The target is a VOC family virulence protein from Sulfobacillus.

Target sequence: MTPKNVDHLVLEVRDMEKSLAFYCGLLGLPAERLDLFQQGQAPFVSVRAGTTLVDLFPSDNPSAGPPHFCVEFSDPIEEIIAALKAHGIDPGKPKPRFGARGTGLSVYVYDPDGHQVEIRTYHA

Starting minibinder sequence: MKYLVIMFYKDGSKRKIFTERELRRFLRKNFSEEKAREIMKKLREGKIVLAKSKAGFYVLIMRLN

Predicted structure:
């Protein structure tokens, strides 16, 4: 068998509008299948990070999900921090972390359901 | 006061930051007068709005700080 990529991961979410505001609004991830979901023809909405989907599955009692997951951004860390602060989020001091492309700078935020999202950049 | 507006089209999405004046113009163009008033009421209450436009695309609207 020949592995290629992480195809998707699944998060349970209590309030789709709040989750879309976080993933699409704050983080800039494009949504997929939103129209089908709103029409009752799909059970969830996906948001896209490159070749990987994050599936936002509605639940009245969301599971904890992964301890965290990471999204890579192409922006300088200072611009990431400024964008987060403009949305009322102070992510704290960036930290160097090992990741898929070596050491990069990371900050950590929480989505509306308490899922921890690592925001990472390799931009100098 | 600024507002983030995301328009979800079949082939992708657009995002824009509007002033209140620009948002009211956008709502008048894309929604009925009654729906536009309901949207503005929810936004003043601090709610995030997801609504279907007259043309059929979905719009996410939220107030920024």
């Amino acid at each position: 068998m020949t592995p290629k990529n992480v195809d998707h991961l699944v998060l349970e979410v209590r309030d789709m509008e709040k989750s879309l505001a976080f993933y699409c609004g704050l983080l800039g991830l494009p949504a997929e299948r939103l129209d089908l979901f709103q029409q009752g023809q799909a059970p969830f909405v996906s948001v896209r990070a490159g070749t990987t989907l994050v599936d936002l599955f509605p639940s009245d009692n969301p599971s904890a999900g992964p301890p965290h997951f990471c999204v890579e951004f192409s922006d300088p860390i200072e611009e990431i921090i400024a964008a987060l602060k403009a949305h009322g989020i102070d992510p704290g001091k960036p930290k160097p972390r090992f990741g898929a492309r070596g050491t990069g700078l990371s900050v950590y935020v929480y989505d509306p359901d308490g899922h921890q999202v690592e925001i990472r950049t390799y931009h100098a | 006061m600024k507002y983030l507006v995301i328009m979800f089209y079949k082939d992708g999405s657009k995002r824009k930051i509007f002033t209140e004046r620009e948002l009211r113009r956008f709502l008048r163009k894309n929604f009925s007068e009654e729906k536009a008033r309901e949207i503005m009421k929810k936004l003043r209450e601090g709610k995030i709005v997801l609504a279907k436009s007259k043309a059929g695309f979905y719009v996410l609207i939220m107030r920024l700080n």

Every structure and binding effect described here was predicted by computation, and none was measured.

## Trial 1: positions 48 and 64

Changing the binder's isoleucine 48 to valine and leucine 64 to phenylalanine gave a predicted affinity gain. In its loop, Val48 still touched the target's Glu17 and Ala21 but let go of Lys18. Phe64 rested against the target's His87, which leucine had only grazed. That aromatic contact may have helped, though the changes were not tested separately. This variant became the current lead.

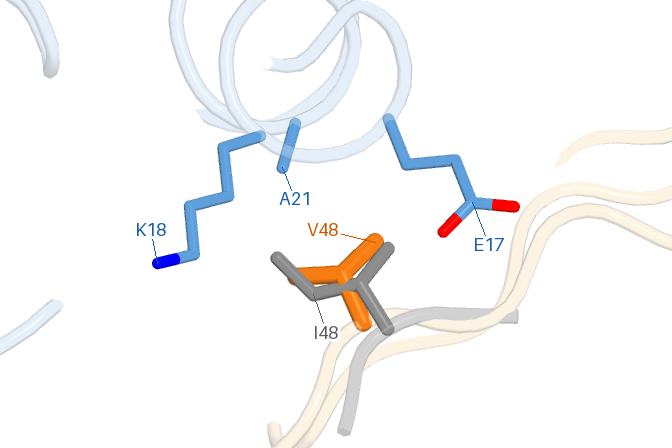
Isoleucine 48 to valine near the target's Glu17, Lys18 and Ala21, with the old side chain gray, the new one orange and target residues blue. Each close-up shows one of several predicted models, with close polar atoms joined by dashes; the description keeps to bonds found in a majority of the models.

## Trial 2: positions 58 and 60

Consider tyrosine 58 to phenylalanine with leucine 60 to glycine, which sharply worsened predicted binding. From the binder's fourth strand, Tyr58 had contacted the target's Asp35 and Gln38, and Leu60 its Leu20. The variant could not be placed reliably, so its contacts are unknown. Glycine may have left a cavity and loosened the strand.

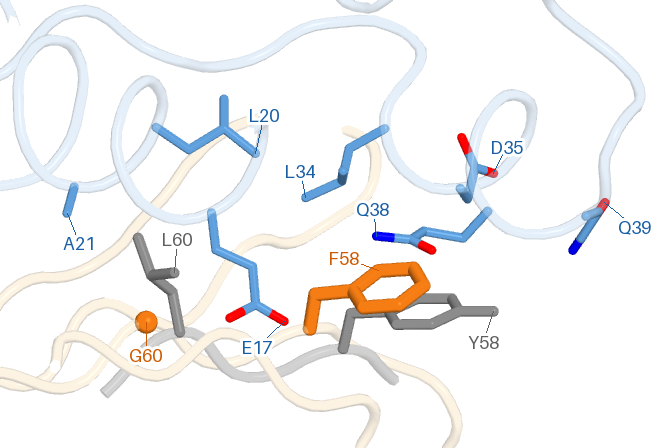
Tyrosine 58 to phenylalanine and leucine 60 to glycine near the target's Leu20, Asp35 and Gln38.

## Trial 3: positions 6 and 13

Introduced into the current lead, isoleucine 6 to valine and serine 13 to glutamine produced a large gain in predicted binding. Val6 eased away from the target's Cys24. Ser13 had made no lasting contact, whereas Gln13 reached a target loop, hydrogen bonding to the backbone of Leu29 and Ala31 and lying against Pro30. The binder's Leu60 and Phe64 also picked up the target's Ala21 and Ala86, respectively.

Glutamine's amide can both donate and accept hydrogen bonds, a plausible fit for exposed backbone. Both changes were carried forward.

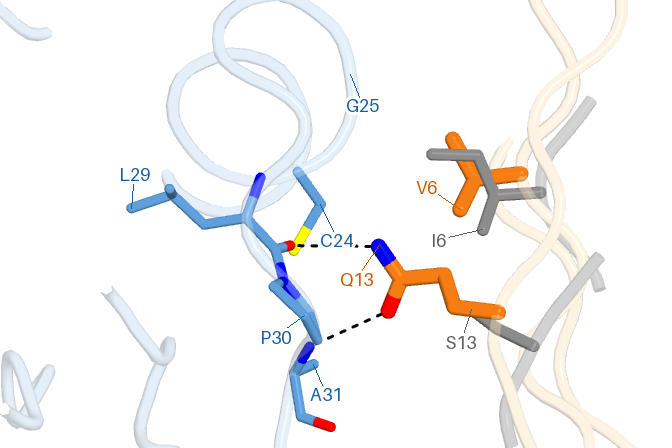
Serine 13 to glutamine and isoleucine 6 to valine beside the target's Cys24, Leu29, Pro30 and Ala31.

## Trial 4: positions 48 and 60

Predicted binding after valine 48 to glycine and leucine 60 to phenylalanine deteriorated greatly. The original side chains had covered Glu17, Leu20 and Ala21 on a target helix. No dependable binding arrangement emerged, leaving it open whether the missing valine, the bulky ring or both were responsible.

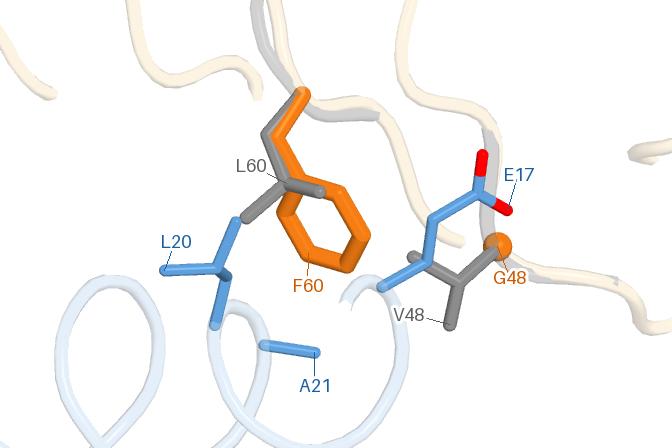
Leucine 60 to phenylalanine and valine 48 to glycine, overlaid on the earlier design's pose near the target's Glu17, Leu20 and Ala21.

## Trial 5: positions 15 and 62

The variant with arginine 15 to leucine and methionine 62 to valine showed a large predicted affinity loss. Leu15 touched the target's Gly25 but could not reproduce arginine's hydrogen bond to its backbone. Val62 kept methionine's contact with the target's Ala21, while the binder's Phe64 lost Ala86. Covering a backbone group without bonding to it may have been part of the cost.

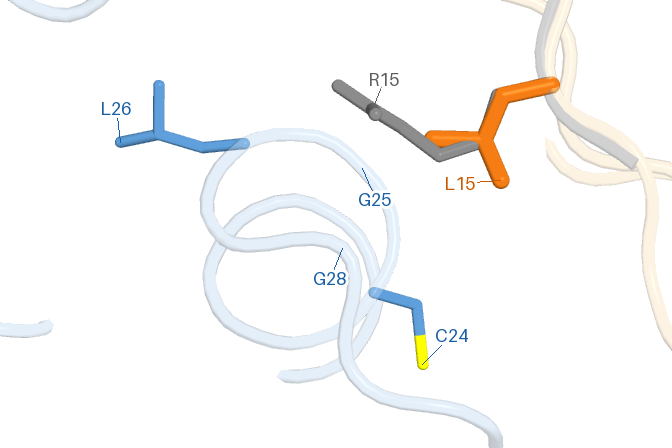
Arginine 15 to leucine near the target's Cys24, Gly25, Leu26 and Gly28.

## Trial 6: position 62

Methionine 62 to tyrosine, on its own, improved predicted binding. Methionine had touched only the target's Ala21. Tyrosine spread across Ala21, Gly25 and His87, and hydrogen bonded to His87 and the backbone of Ala21 and Leu26. Small alanine and glycine residues leave room on a helix, which probably let the ring lie close and its hydroxyl find partners. Tyr62 joined the current lead.

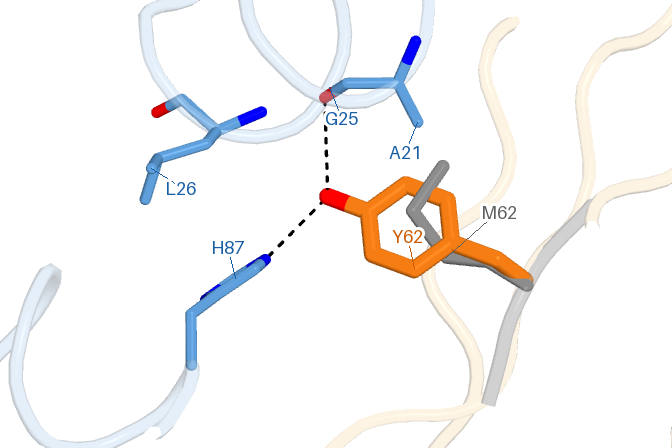
Methionine 62 to tyrosine among the target's Ala21, Gly25, Leu26 and His87.

## Trial 7: positions 50 and 58

In the current lead, leucine 50 to serine and tyrosine 58 to isoleucine produced a loss in predicted binding. Leu50, on the third strand, had spanned the target's Glu17, Leu34 and Gln38. Serine hydrogen bonded to Glu17 and Gln38 but gave up Leu34, which Ile58 now touched alongside Asp35 and Gln38. Hydrogen bonds to such polar side chains compete with water, so they may not have repaid the lost bulk.

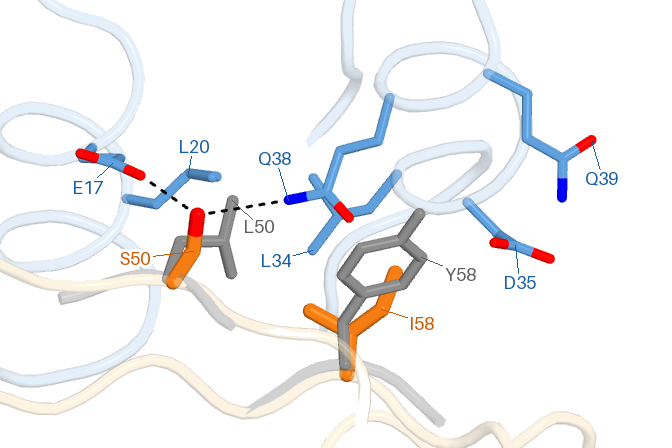
Leucine 50 to serine and tyrosine 58 to isoleucine near the target's Glu17, Leu34, Asp35 and Gln38.

## Trial 8: position 65

Predicted binding after asparagine 65 to glutamine remained comparable. At the binder's tail, either amide merely brushed the target's Ala86, so the extra length apparently offered little. Asn65 stayed.

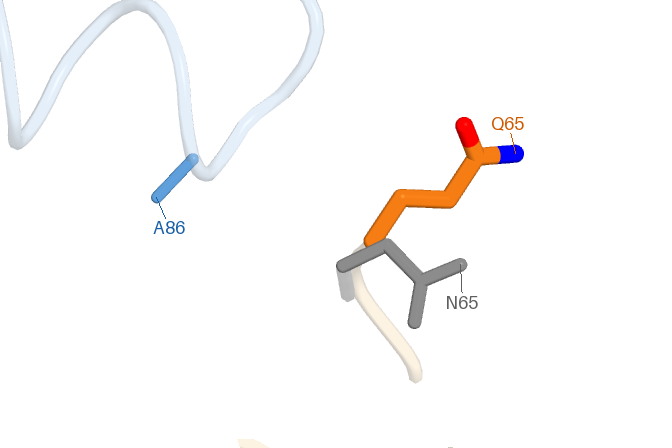
Asparagine 65 to glutamine beside the target's Ala86.

## Trial 9: position 8

Changing phenylalanine 8 to leucine brought a steep drop in predicted affinity. From the first strand, the ring had covered the target's Cys24, Ala31 and Leu34, but leucine reached only Leu34. The binder's Gln13 also lost its bond to Ala31, and Leu60 its contact with Ala21. Phenylalanine seemed both to fill this hydrophobic patch and to steady the surrounding interface.

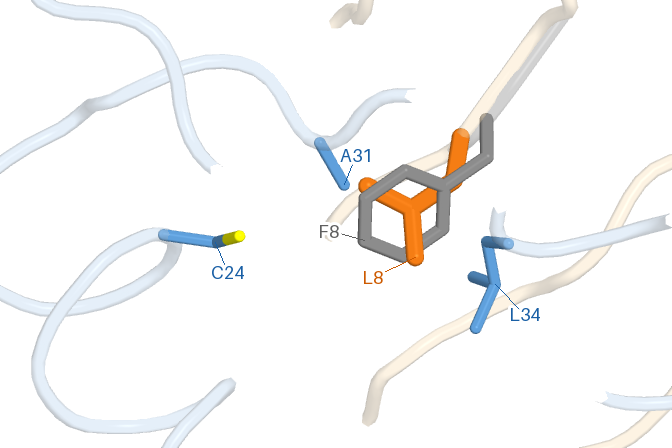
Phenylalanine 8 to leucine facing the target's Cys24, Ala31 and Leu34.

## Trial 10: position 13

Consider glutamine 13 to arginine, which made predicted binding much worse. Arginine still lay against the target's Pro30, but bonded to the backbone of Gly28 instead of Leu29 and Ala31. The binder's Leu60 again lost Ala21. Arginine's longer side chain only donates hydrogen bonds, and probably could not match this loop as the amide had.

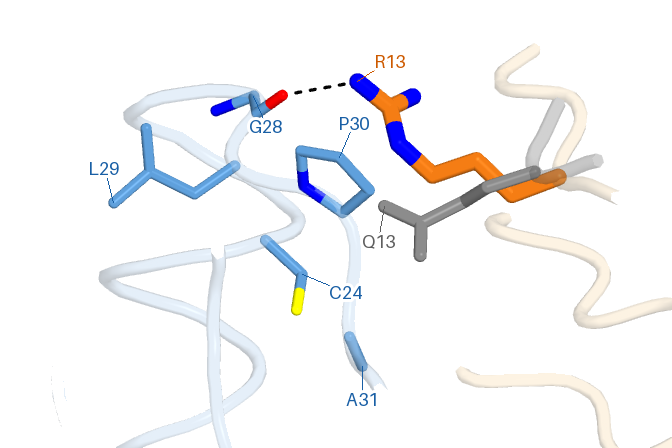
Glutamine 13 to arginine along the target's Gly28, Leu29, Pro30 and Ala31.

## Trial 11: position 15

Introduced into the current lead, arginine 15 to glutamate weakened predicted binding. The hydrogen bond to the target's Gly25 backbone disappeared, leaving only glancing contact with Cys24, Gly25 and Gly28. Free carbonyls at the end of a helix welcome donors, and a negatively charged carboxylate was likely a poor partner.

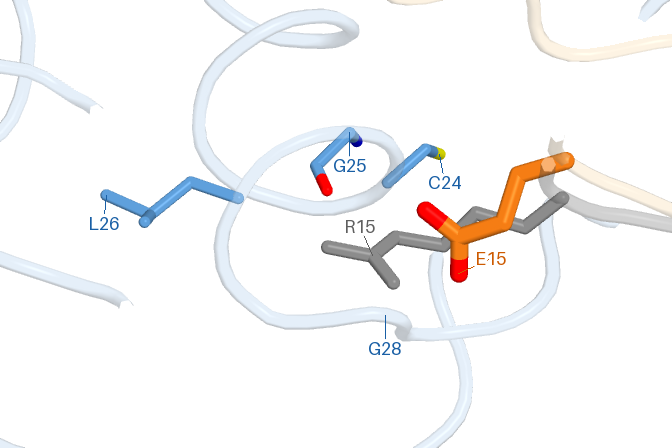
Arginine 15 to glutamate near the target's Cys24, Gly25 and Gly28.

## Trial 12: positions 8 and 64

Predicted binding after phenylalanine 8 to isoleucine and phenylalanine 64 to tryptophan deteriorated. Ile8 kept the target's Ala31 and Leu34 but missed Cys24, as leucine had. Trp64 found no partners beyond the target's Ala86 and His87, and the binder's Tyr62 lost its bond to Leu26. Either change could have contributed.

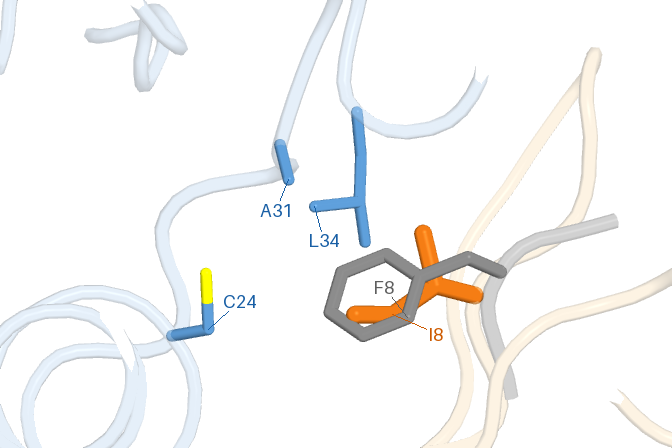
Phenylalanine 8 to isoleucine facing the target's Cys24, Ala31 and Leu34.

## Trial 13: positions 50 and 62

Pairing leucine 50 to isoleucine with tyrosine 62 to phenylalanine gave a predicted affinity loss. Ile50 no longer reached the target's Leu34. Phe62 covered the target's Ala21, Gly25 and His87 as before, but without a hydroxyl it made none of tyrosine's hydrogen bonds. This hinted that the hydroxyl mattered, though position 50 may share the blame.

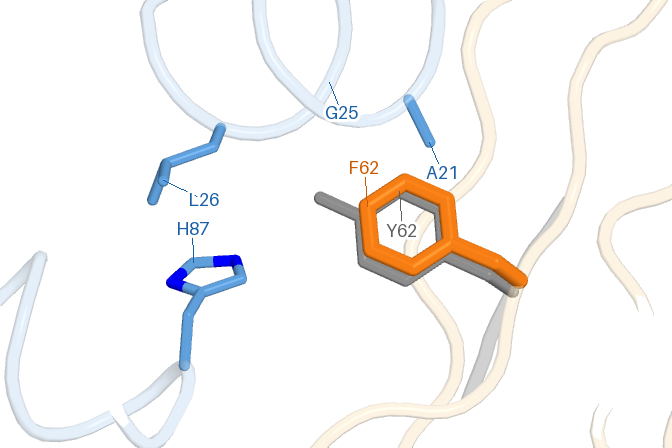
Tyrosine 62 to phenylalanine among the target's Ala21, Gly25, Leu26 and His87.

## Trial 14: positions 62 and 64

Together, tyrosine 62 to valine and phenylalanine 64 to leucine worsened predicted binding. Val62 retained only the target's Ala21, with no hydrogen bonds, and Leu64 kept His87 but lost Ala86. Both smaller side chains covered less of the target, a likely reason for the decline.

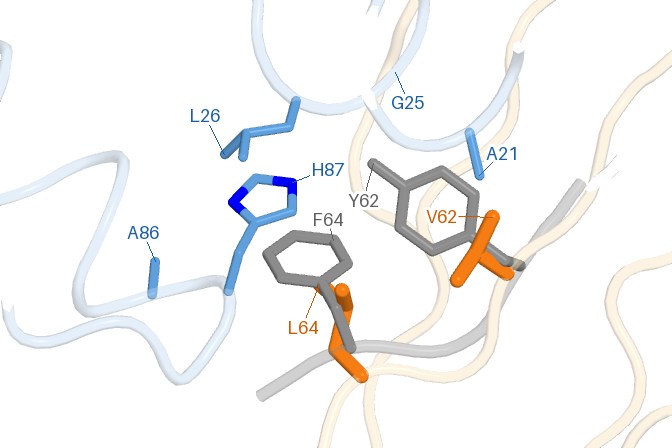
Tyrosine 62 to valine and phenylalanine 64 to leucine near the target's Ala21, Gly25, Ala86 and His87.

## Trial 15: positions 6 and 58

Placed in the current lead, valine 6 to tryptophan and tyrosine 58 to aspartate produced a large loss in predicted binding. Trp6 pressed against the target's Cys24, Gly28 and Leu29, where valine had made little contact, and the binder's Gln13 lost its bond to Leu29. Asp58 put a negative charge beside the target's Asp35, where tyrosine had rested. Crowding and repulsion were both plausible causes.

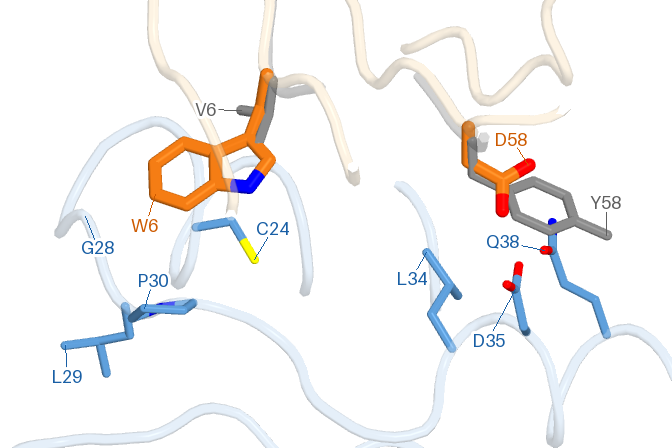
Valine 6 to tryptophan and tyrosine 58 to aspartate near the target's Cys24, Gly28, Leu29 and Asp35.

## Trial 16: position 15

Predicted binding after arginine 15 to asparagine held about level. Asparagine preserved the hydrogen bond to the target's Gly25 backbone and added one to Cys24. Taken with the leucine and glutamate results, this suggested that the position needed a donor more than a positive charge. The current lead kept Arg15.

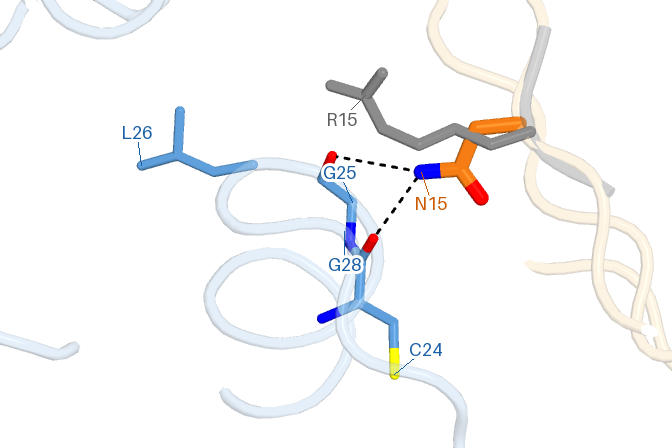
Arginine 15 to asparagine near the target's Cys24 and Gly25.

## Trial 17: positions 8 and 62

The variant with phenylalanine 8 to tryptophan and tyrosine 62 to tryptophan suffered a large predicted affinity loss. Both rings touched the same target residues as their predecessors, but tyrosine's hydrogen bonds vanished, as did the bond from the binder's Gln13 to the target's Leu29. The added bulk seemed to disturb the polar fit without reaching anything new.

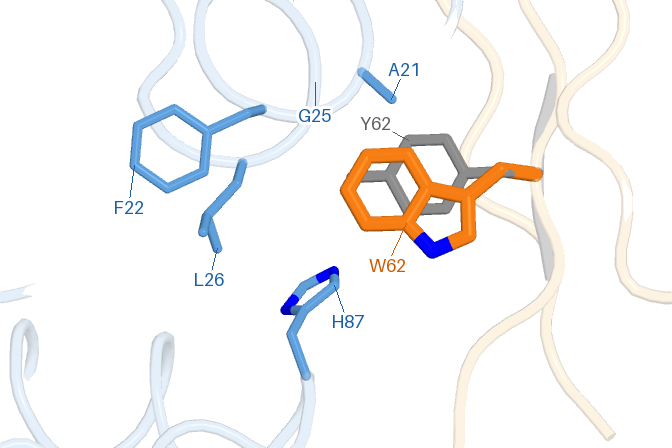
Tyrosine 62 to tryptophan among the target's Ala21, Phe22, Gly25, Leu26 and His87.

## Trial 18: positions 60 and 64

Consider leucine 60 to methionine with phenylalanine 64 to tryptophan, which greatly weakened predicted binding. Met60 still touched the target's Leu20 and Ala21, and Trp64 its Ala86 and His87. These unchanged contacts did not explain the loss.

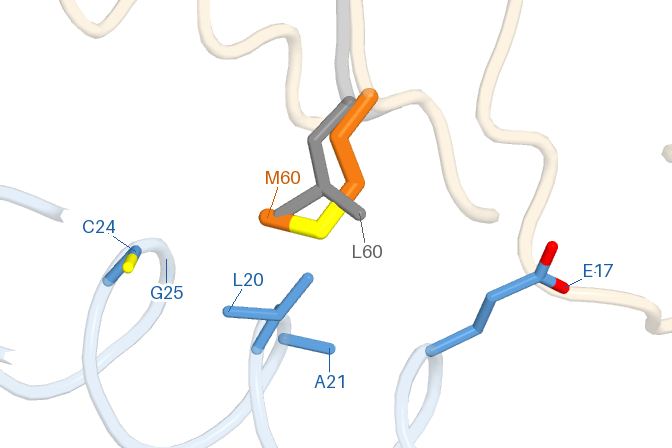
Leucine 60 to methionine near the target's Leu20 and Ala21.

## Trial 19: positions 58 and 64

Introduced into the current lead, tyrosine 58 to asparagine and phenylalanine 64 to leucine produced no net change in predicted binding. Asn58 touched the target's Leu34 and hydrogen bonded to Asp35 and Gln38, where tyrosine had simply rested. The binder's Lys52 gained a salt bridge to Asp35, while its Leu64 lost Ala86 and Leu50 lost Gln38. Gains and losses may have cancelled, and neither change was kept.

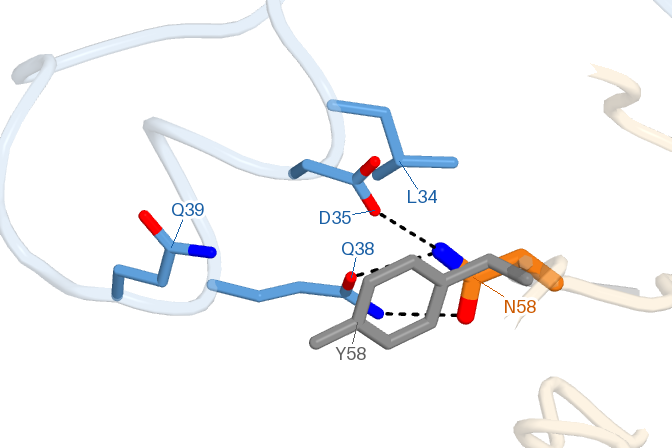
Tyrosine 58 to asparagine beside the target's Leu34, Asp35, Gln38 and Gln39.

## What the target wants

The best design came from trial 6 and carried Val6, Gln13, Val48, Tyr62 and Phe64. It had a confidently modelled interface and was predicted to bind far better than the starting binder.

Final sequence: MKYLVVMFYKDGQKRKIFTERELRRFLRKNFSEEKAREIMKKLREGKVVLAKSKAGFYVLIYRFN

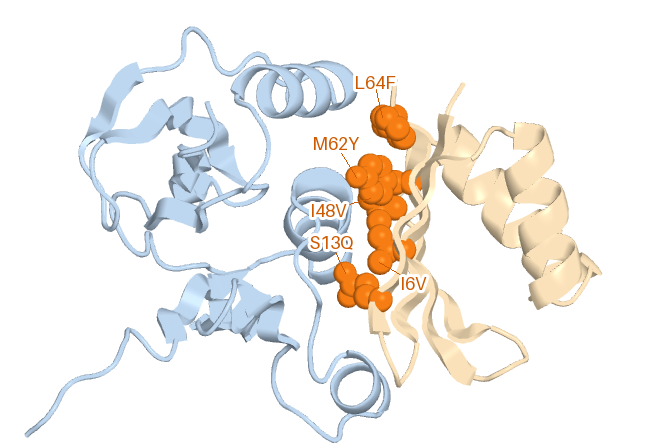
The final complex, with the target pale blue, the binder pale orange and side chains that differ from the start as orange spheres.

The predictions favor closely fitted hydrophobic side chains combined with hydrogen bonds to the target's backbone. Single changes gave the clearest support to the binder's Phe8 over the target's Cys24, Ala31 and Leu34, Gln13 along the Leu29 to Ala31 loop, a donor such as Arg15 or Asn15 at Gly25, and Tyr62 between Ala21 and His87.

Paired changes gave less certain support to the binder's Leu50 by the target's Leu34, Leu60 over Leu20 and Ala21, and valines at 6 and 48. Phe64 suited the target's Ala86 and His87, although leucine was tolerated alongside Asn58. Position 58 accepted a neutral tyrosine or, in that pairing, asparagine.

The predictions argue against leucine at binder position 8, arginine at 13 and glutamate at 15. More tentatively, they discourage a negative charge beside the target's Asp35, glycine at binder positions 48 or 60, and tryptophan at 6, 8, 62 or 64.